User: How does this starting nanobody sit on its target, a DUF4259 domain-containing protein from Rubritalea?

Target: MAAWGTKTFEEDTANDWIQELIDSEDAREFLSESLSIDPGYIEADQAAIVLAASETLIALLDEPRIGVPGELVDWVGDNECDDVSDLPEVALPALAKVLGKESELREIWSDSEDFDGWLENIESMREVITQMAQL

Starting design: QWQLVESGGGLVQAGGSLRLSCTASGFTLSDADNGWYRQTAGNEREWVAFIIVEGLAVYADSVKGRFTISRDNAKNTVYLQMNSLKPEDTAVYYCAALPPGRDGEFHWGQGTPVTVSS

The two are predicted to dock like this:
Amino acid sequence: MAAWGTKTFEEDTANDWIQELIDSEDAREFLSESLSIDPGYIEADQAAIVLAASETLIALLDEPRIGVPGELVDWVGDNECDDVSDLPEVALPALAKVLGKESELREIWSDSEDFDGWLENIESMREVITQMAQL
Amino acid sequence: QWQLVESGGGLVQAGGSLRLSCTASGFTLSDADNGWYRQTAGNEREWVAFIIVEGLAVYADSVKGRFTISRDNAKNTVYLQMNSLKPEDTAVYYCAALPPGRDGEFHWGQGTPVTVSS
């Protein structure tokens, strides 16, 4: 895993995902698929994609969080994406999986000095997603 | 030391209703996010309904308006009320709980089979 910090876009998989989103023909479907995870063990790349998609939902439905790359911020501002107001509901169980012990990404971070930072990033994301799902 | 026990599954005609129950022992359900998942033969488990610690309930599109998740904290039990059942709802239904924070362990029940006949 090539990461340089604990925030969502401080690693390669999430940054590569931005280009795939921008190049997608149906951004809503791409976001929905990114959040569709198997209930079993989740690999680190898929977990990183869930986090990237969740950040993008926040950016689309509220405002970009600190650390969201300028390319994604620009895409959000210019995008005519179909309505994604229902996707926060899909993100909540997906985020629960990323945070759980059946998550390779959690396993990688849990032995790190940066585990609390990683948890805090995702827990703060979950709080925003929860507020959006309640609207 | 912990356990989740599902009950309430069975055979029902299409259009009918069932109520699934999941009782926790060894931990407090209301301290965790809780969910119902289901698995059809030859497929992976899929998410059905989820209720977070804060009490917000969310549903997969395929069950919205037909299924309701709820929690009775006094009984340490989470429920899934399933109405207007369809043959495609046939599956083994699993209860799950994910305590928040550094614990992170996702607890699974043993599953309760539901068969919806046409």
């Amino acid at each position: 895993m090539a990461a340089w910090g604990t925030k969502t876009f401080e690693e390669d998989t999430a940054n590569d995902w931005i280009q795939e989103l921008i190049d997608s023909e149906d951004a809503r479907e791409f976001l929905s698929e990114s959040l569709s995870i198997d209930p079993g063990y989740i690999e680190a790349d898929q977990a990183a994609i869930v986090l990237a998609a969740s950040e993008t939902l926040i950016a689309l439905l509220d405002e970009p969080r600190i650390g969201v790359p300028g390319e994604l911020v620009d895409w959000v501002g210019d995008n005519e994406c179909d309505d994604v107001s229902d996707l926060p509901e899909v993100a909540l169980p997906a985020l629960a999986k990323v945070l759980g012990k059946e998550s390779e990404l959690r396993e990688i971070w849990s032995d790190s000095e940066d585990f609390d930072g990683w948890l805090e990033n995702i827990e703060s994301m979950r709080e925003v997603i929860t507020q959006m799902a309640q609207l | 030391q912990w356990q989740l026990v599902e009950s309430g599954g069975g055979l029902v005609q299409a259009g009918g209703s069932l109520r699934l129950s999941c009782t926790a022992s060894g931990f407090t359900l209301s301290d965790a996010d809780n969910g119902w998942y289901r698995q059809t033969a030859g497929n992976e488990r899929e998410w059905v309904a989820f209720i977070i610690v804060e009490g917000l309930a969310v549903y997969a599109d395929s069950v919205k308006g037909r299924f309701t998740i709820s929690r009775d904290n006094a009984k340490n039990t989470v429920y899934l009320q399933m109405n207007s059942l369809k043959p495609e709802d046939t599956a083994v239904y699993y209860c799950a709980a994910l305590p928040p924070g550094r614990d992170g362990e996702f607890h699974w029940g043993q599953g309760t089979p539901v068969t919806v006949s046409s």

Model: Structures and binding verdicts here are computed, not measured, and numbering is sequential along each chain. The binder's Trp47 and Phe50 rest on target Pro93, while its Asp33 and Glu54 form salt bridges with target Arg126. CDR2 also meets target Glu89 and Thr130, and CDR3 reaches target Lys97, Lys101, Arg106 and Asp116.

User: Is the binder with Leu98Ile and Pro100Leu predicted to improve on the start?

Model: Yes, and it becomes the current lead. In CDR3, residue 98 eases away from target Ala96, while Leu100 grazes target Glu123 and Arg126, where proline has no steady contact. Binder Glu105 gains a salt bridge to target Lys101. Removing proline may let the loop resettle, but neither swap is isolated.

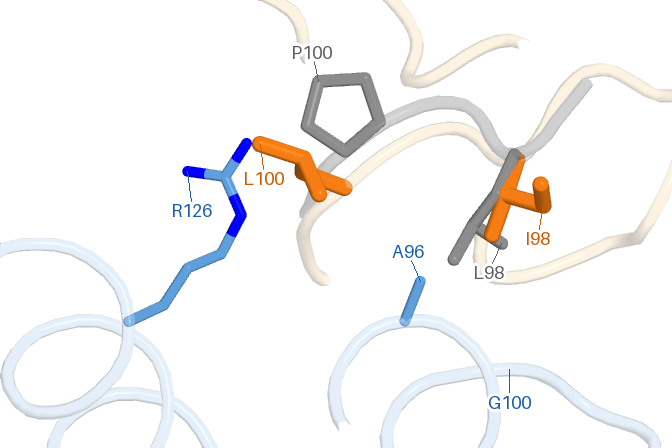
Leu98Ile and Pro100Leu, old side chains gray and new orange, with target Ala96, Gly100 and Arg126 in blue. Only one of the repeated predictions is pictured each time, with dashes for its possible hydrogen bonds; a bond that most other predictions lack is treated as absent in the text.

User: What is the predicted verdict on Asp33Ile: tighter, looser or the same?

Model: Far looser. CDR1's Asp33 pairs with target Arg126, and with isoleucine no reliable pose emerges. The negative charge probably helps anchor the binder.

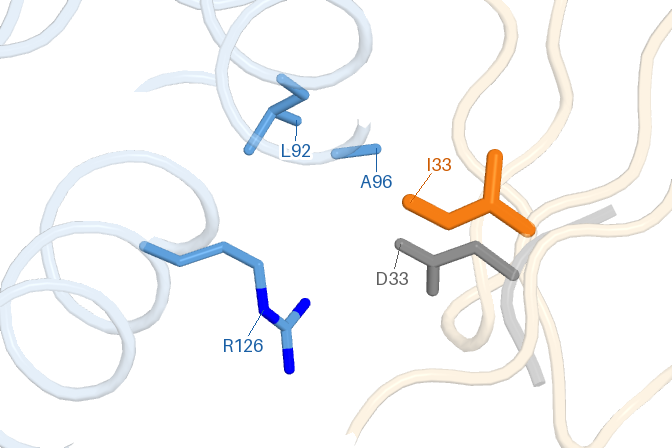
Asp33Ile near target Leu92, Ala96 and Arg126.

User: Do Val58Lys and Asp103Gln give the target a stronger predicted partner?

Model: No, a far weaker one, with no dependable placement. In the current lead, Val58 lies against target Glu89, and Asp103 makes a backbone hydrogen bond with target Arg106. Lysine might seem to suit glutamate, but either swap could be responsible.

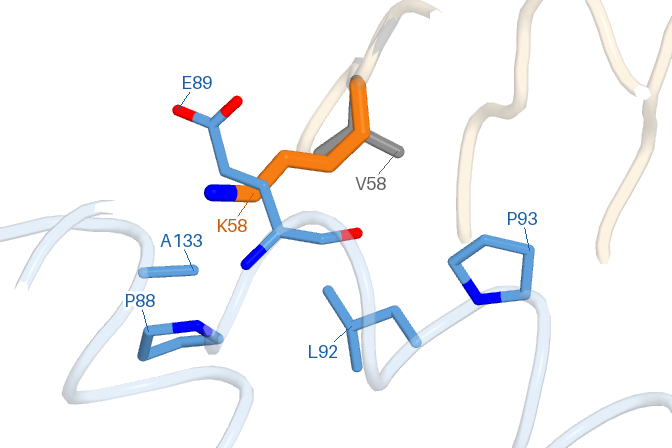
Val58Lys overlaid on the earlier pose, near target Glu89, Leu92 and Pro93.

User: Do Ile52Asp and Val58Arg push predicted affinity up or down?

Model: Sharply down, leaving the pose uncertain. Binder Ile52 sits against target Leu92 and Thr130, where burying a charge is probably costly. Arginine may also be too long for valine's place beside target Glu89.

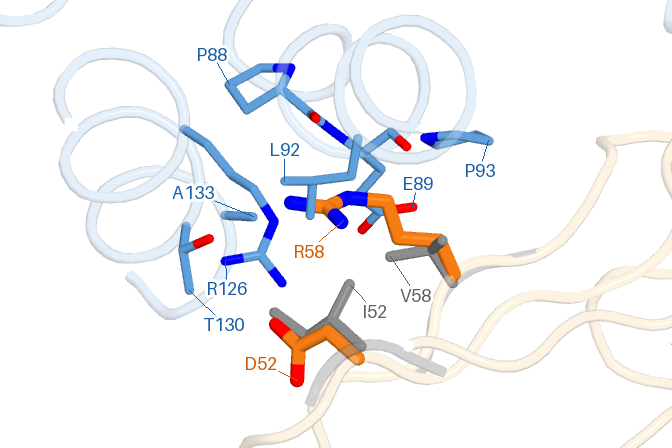
Ile52Asp and Val58Arg overlaid on the earlier pose, near target Glu89, Leu92 and Thr130.

User: Is the Asp103Ile and Glu105Gln candidate a predicted improvement?

Model: No, a large step backward, without a trustworthy pose. The current lead's Asp103 has its backbone bond to target Arg106, and its Glu105 pairs with target Lys101. Removing both acids plausibly spoils the match to this basic patch.

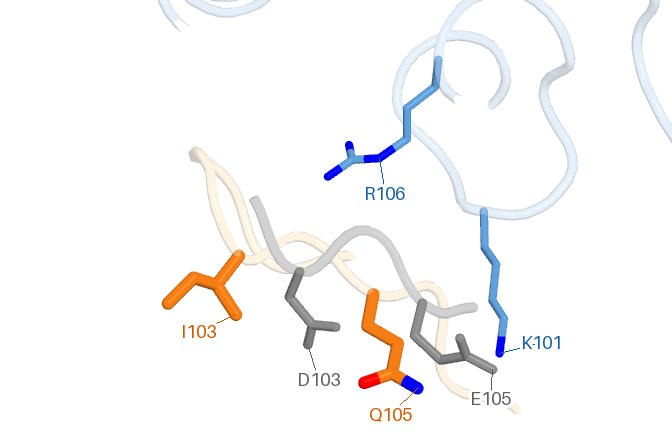
Asp103Ile and Glu105Gln beside target Lys101 and Arg106.

User: Is modelled binding tighter or looser with Ile52Trp and Leu100Ile?

Model: Much looser, and the binder cannot be placed reliably. Tryptophan may crowd target Leu92 and Thr130, where isoleucine fits, though altered branching at binder position 100, near target Glu123 and Arg126, could also matter.

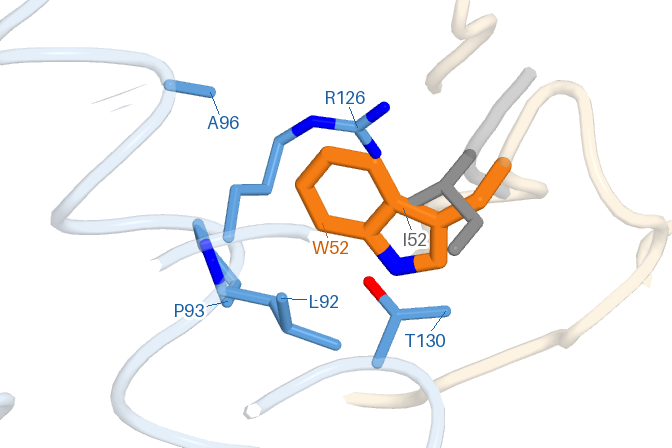
Ile52Trp near target Leu92, Arg126 and Thr130.

User: Is Phe106Trp expected to make a stronger partner?

Model: Yes, a stronger one, now the current lead. This CDR3 phenylalanine contacts target Lys97 and Gly100, whereas tryptophan lies on target Ala96 and Lys97. Its broader ring probably covers the helix end better, although hydrogen bonds from binder Gly101 and Trp108 to target Arg106 and Glu102 disappear.

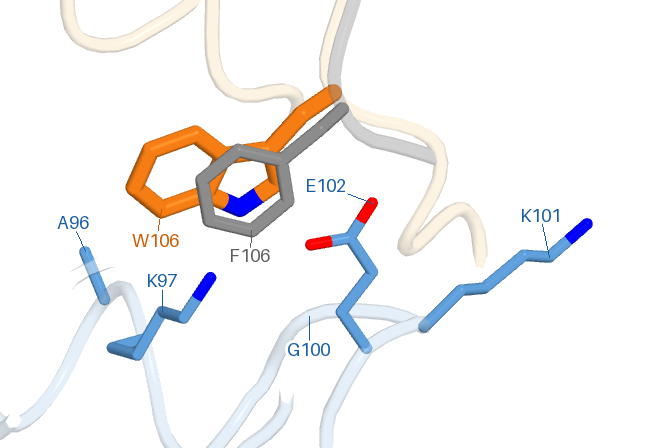
Phe106Trp with target Ala96, Lys97 and Gly100.

User: Which way do Ala32Met and Ile52Leu move computed affinity?

Model: Up, and both carry forward. Binder residue 32 has no steady contact either way. Ile52 in the preceding lead rests only on target Thr130, while leucine also reaches target Leu92 and Arg126. That suggests a snugger fit, without excluding an indirect effect of methionine.

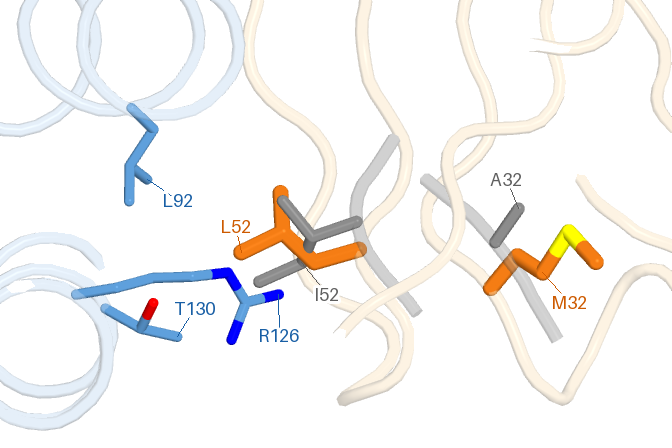
Ala32Met and Ile52Leu with target Leu92, Arg126 and Thr130.

User: Are Leu56Lys and Val58Ala predicted to improve on the current lead?

Model: No, a step backward. Leucine nestles against target Thr130 and Gln134, whereas lysine only skims target Thr130 and Leu135. Alanine still meets target Glu89. Despite gains elsewhere, binder Trp106 loses target Lys97, and thinner nonpolar packing in CDR2 may add to the cost.

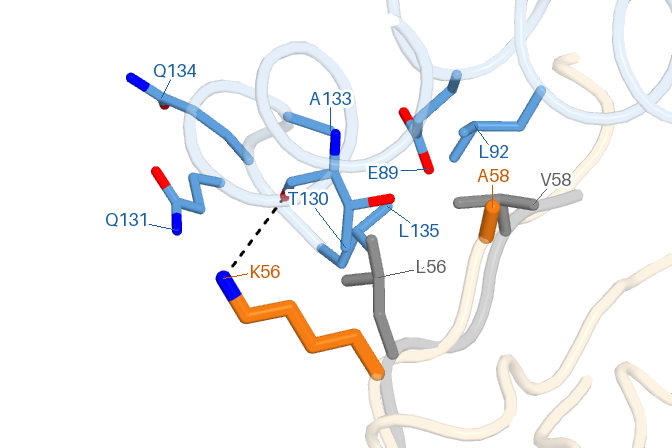
Leu56Lys and Val58Ala near target Glu89, Thr130 and Gln134.

User: What is the computed verdict on Met32Ala with Val53Pro?

Model: Looser. Binder residue 32 still lacks a steady contact and residue 53 still brushes target Arg126, but neighbouring binder Glu54 loses its salt bridge to that arginine. Proline may distort the CDR2 turn.

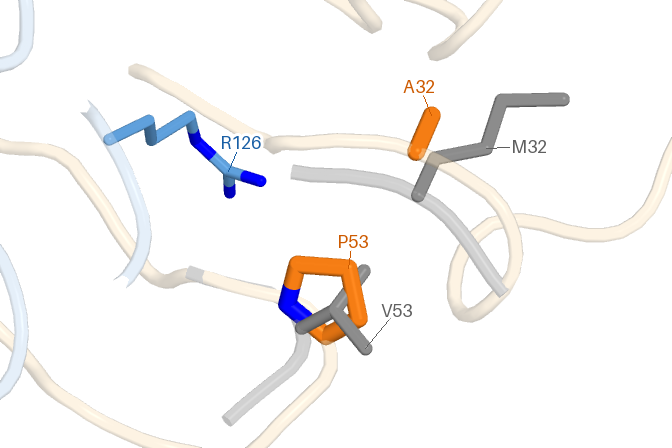
Met32Ala and Val53Pro with target Arg126.

User: Do Val53Gln and Gly101Leu make a stronger modelled partner?

Model: No, a weaker one. Glutamine gives up valine's faint contact with target Arg126, and leucine leans on target Glu123 in place of glycine's backbone hydrogen bond. A nonpolar side chain probably suits that acid poorly.

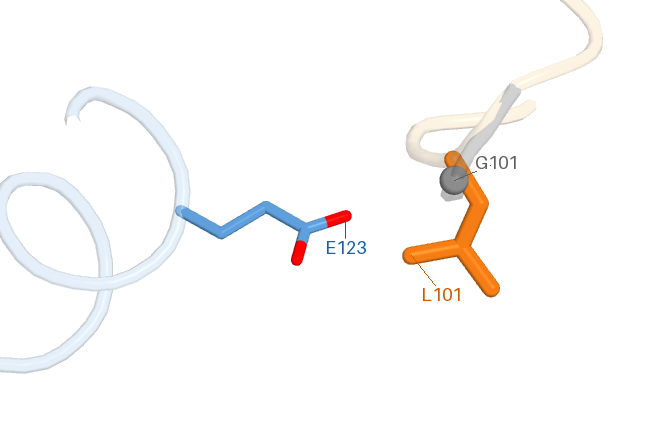
Gly101Leu beside target Glu123.

User: Do Ile98Val and Pro99Gln send predicted affinity up or down?

Model: Up, making this candidate the current lead. Neither old residue has a steady contact at this stage; valine just reaches target Ala96 and Gly100, and glutamine adds none. Binder Leu100 gains target Leu99 and binder Tyr37 gains target Pro39, while other contacts lapse. CDR3 may resettle, but the contacts offer no clear explanation.

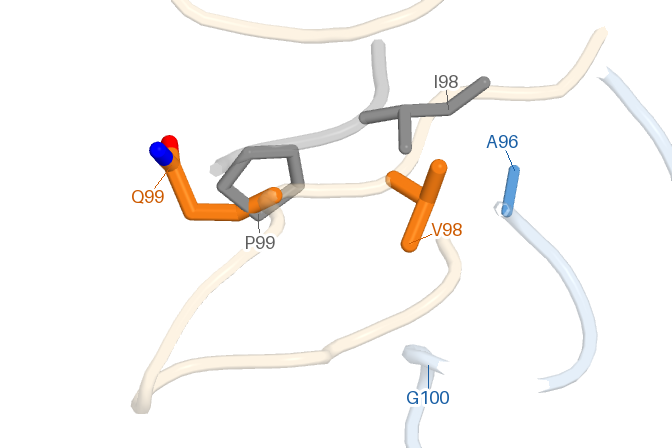
Ile98Val and Pro99Gln near target Ala96 and Gly100.

User: Is Leu52Ile with Trp106Phe a predicted improvement?

Model: No, a step backward. Isoleucine keeps target Leu92 and Thr130 but loses Arg126. Tryptophan by now spans target Ala96, Lys97, Gly100 and Glu102, and phenylalanine keeps only Lys97, consistent with the larger ring's earlier advantage.

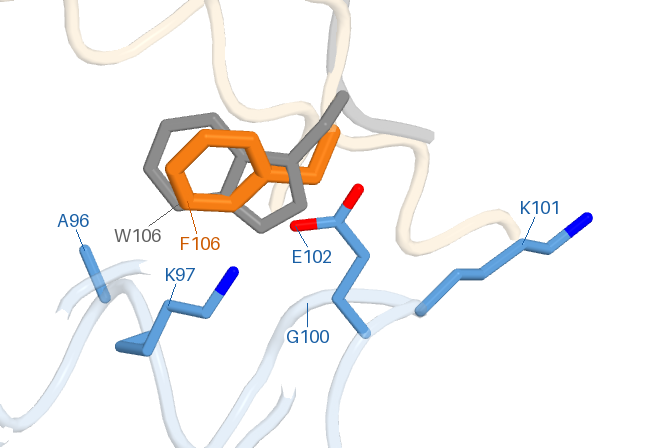
Trp106Phe with target Ala96, Lys97, Gly100 and Glu102.

User: Is binding predicted to tighten or loosen with Tyr59Val and Trp106Lys?

Model: It loosens greatly, and the pose changes. Tyrosine's light touch on target Glu89 and tryptophan's broad contact both vanish, and neither replacement finds a steady partner. Lysine lacks a flat ring and may be repelled near target Lys97.

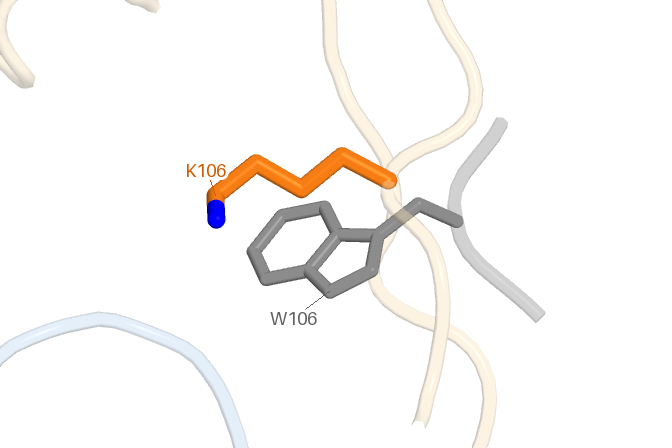
Trp106Lys with the old binder overlaid on the new pose, and no target residue close enough to draw.

User: Do Val53Tyr and Glu54Tyr give a stronger predicted partner?

Model: No, a weaker one. Binder residue 53 still only grazes target Arg126, while residue 54 trades its salt bridge there for contact with target Thr130. Binder Leu52 and Leu100 lose target Thr130 and Arg126 respectively. The rings apparently cannot replace the charge pair.

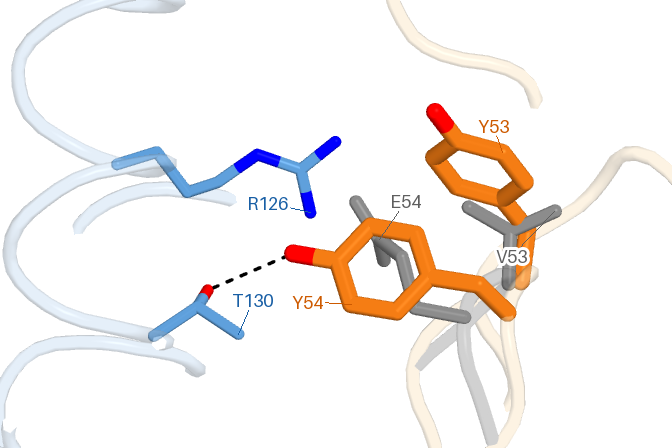
Val53Tyr and Glu54Tyr near target Arg126 and Thr130.

User: Where do Val53Ile and Gly101Arg take computed affinity?

Model: Far down, with no convincing pose. In the current lead, Val53 skims target Arg126 and Gly101 makes a backbone hydrogen bond with target Arg106. Adding arginine there may bring crowding and repulsion, though the swaps are not separated.

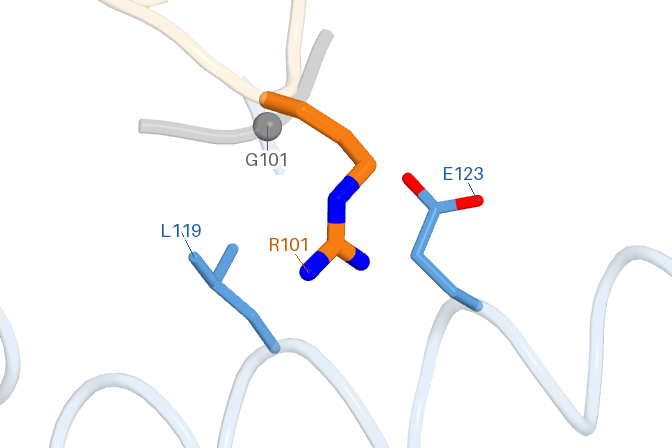
Gly101Arg near target Leu119 and Glu123.

User: Is Leu52Ile with Arg102Pro expected to improve on the current lead?

Model: No, roughly equal, so the lead stays. Isoleucine again loses target Arg126. Proline keeps the backbone bond to target Arg106 but drops arginine's contact with target Phe115 and salt bridge to target Asp116. New contacts from binder Phe50 and Leu56 to target Leu92 and Ala133 may compensate.

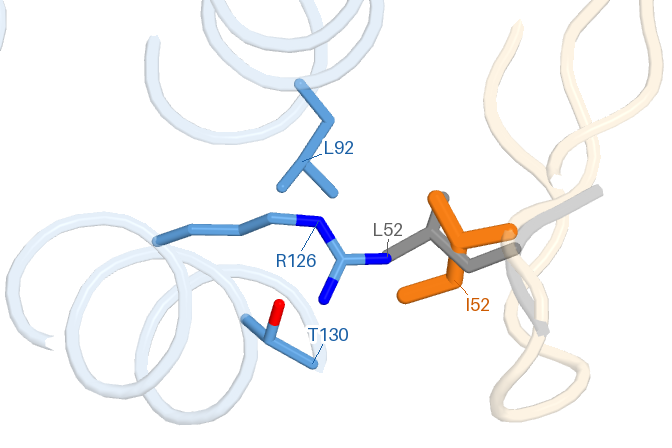
Leu52Ile with target Leu92, Arg126 and Thr130.

User: Which design comes out best, and what does this target want?

Model: The best carries Ala32Met, Ile52Leu, Leu98Val, Pro99Gln, Pro100Leu and Phe106Trp. It is predicted to bind far better than the start, with a confidently modelled interface.

Final design: QWQLVESGGGLVQAGGSLRLSCTASGFTLSDMDNGWYRQTAGNEREWVAFILVEGLAVYADSVKGRFTISRDNAKNTVYLQMNSLKPEDTAVYYCAAVQLGRDGEWHWGQGTPVTVSS

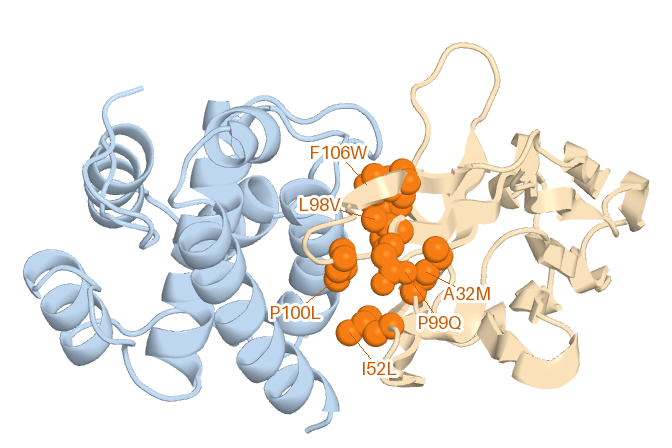
The final complex, target pale blue and binder pale orange, with side chains that differ from the start as orange spheres.

The predictions most clearly favor aspartate at binder position 33, facing target Arg126, and tryptophan at 106, covering the patch around target Ala96 and Lys97. Single swaps support both.

Paired swaps give less certain guidance. They favor binder Glu54 against target Arg126, and acids at binder 103 and 105 near target Lys101 and Arg106. In CDR2, they favor moderate nonpolar side chains: leucine or isoleucine at 52, leucine at 56 and valine at 58. In CDR3, they favor Val98, Gln99, Leu100 and Gly101, while Arg102 appears replaceable. Binder Trp47 and Phe50 still rest on target Pro93 but go untested.

The predictions argue against removing those acids, adding charge at binder 52, 56, 58 or 106, adding bulk at 52 or 101, and placing proline at 53.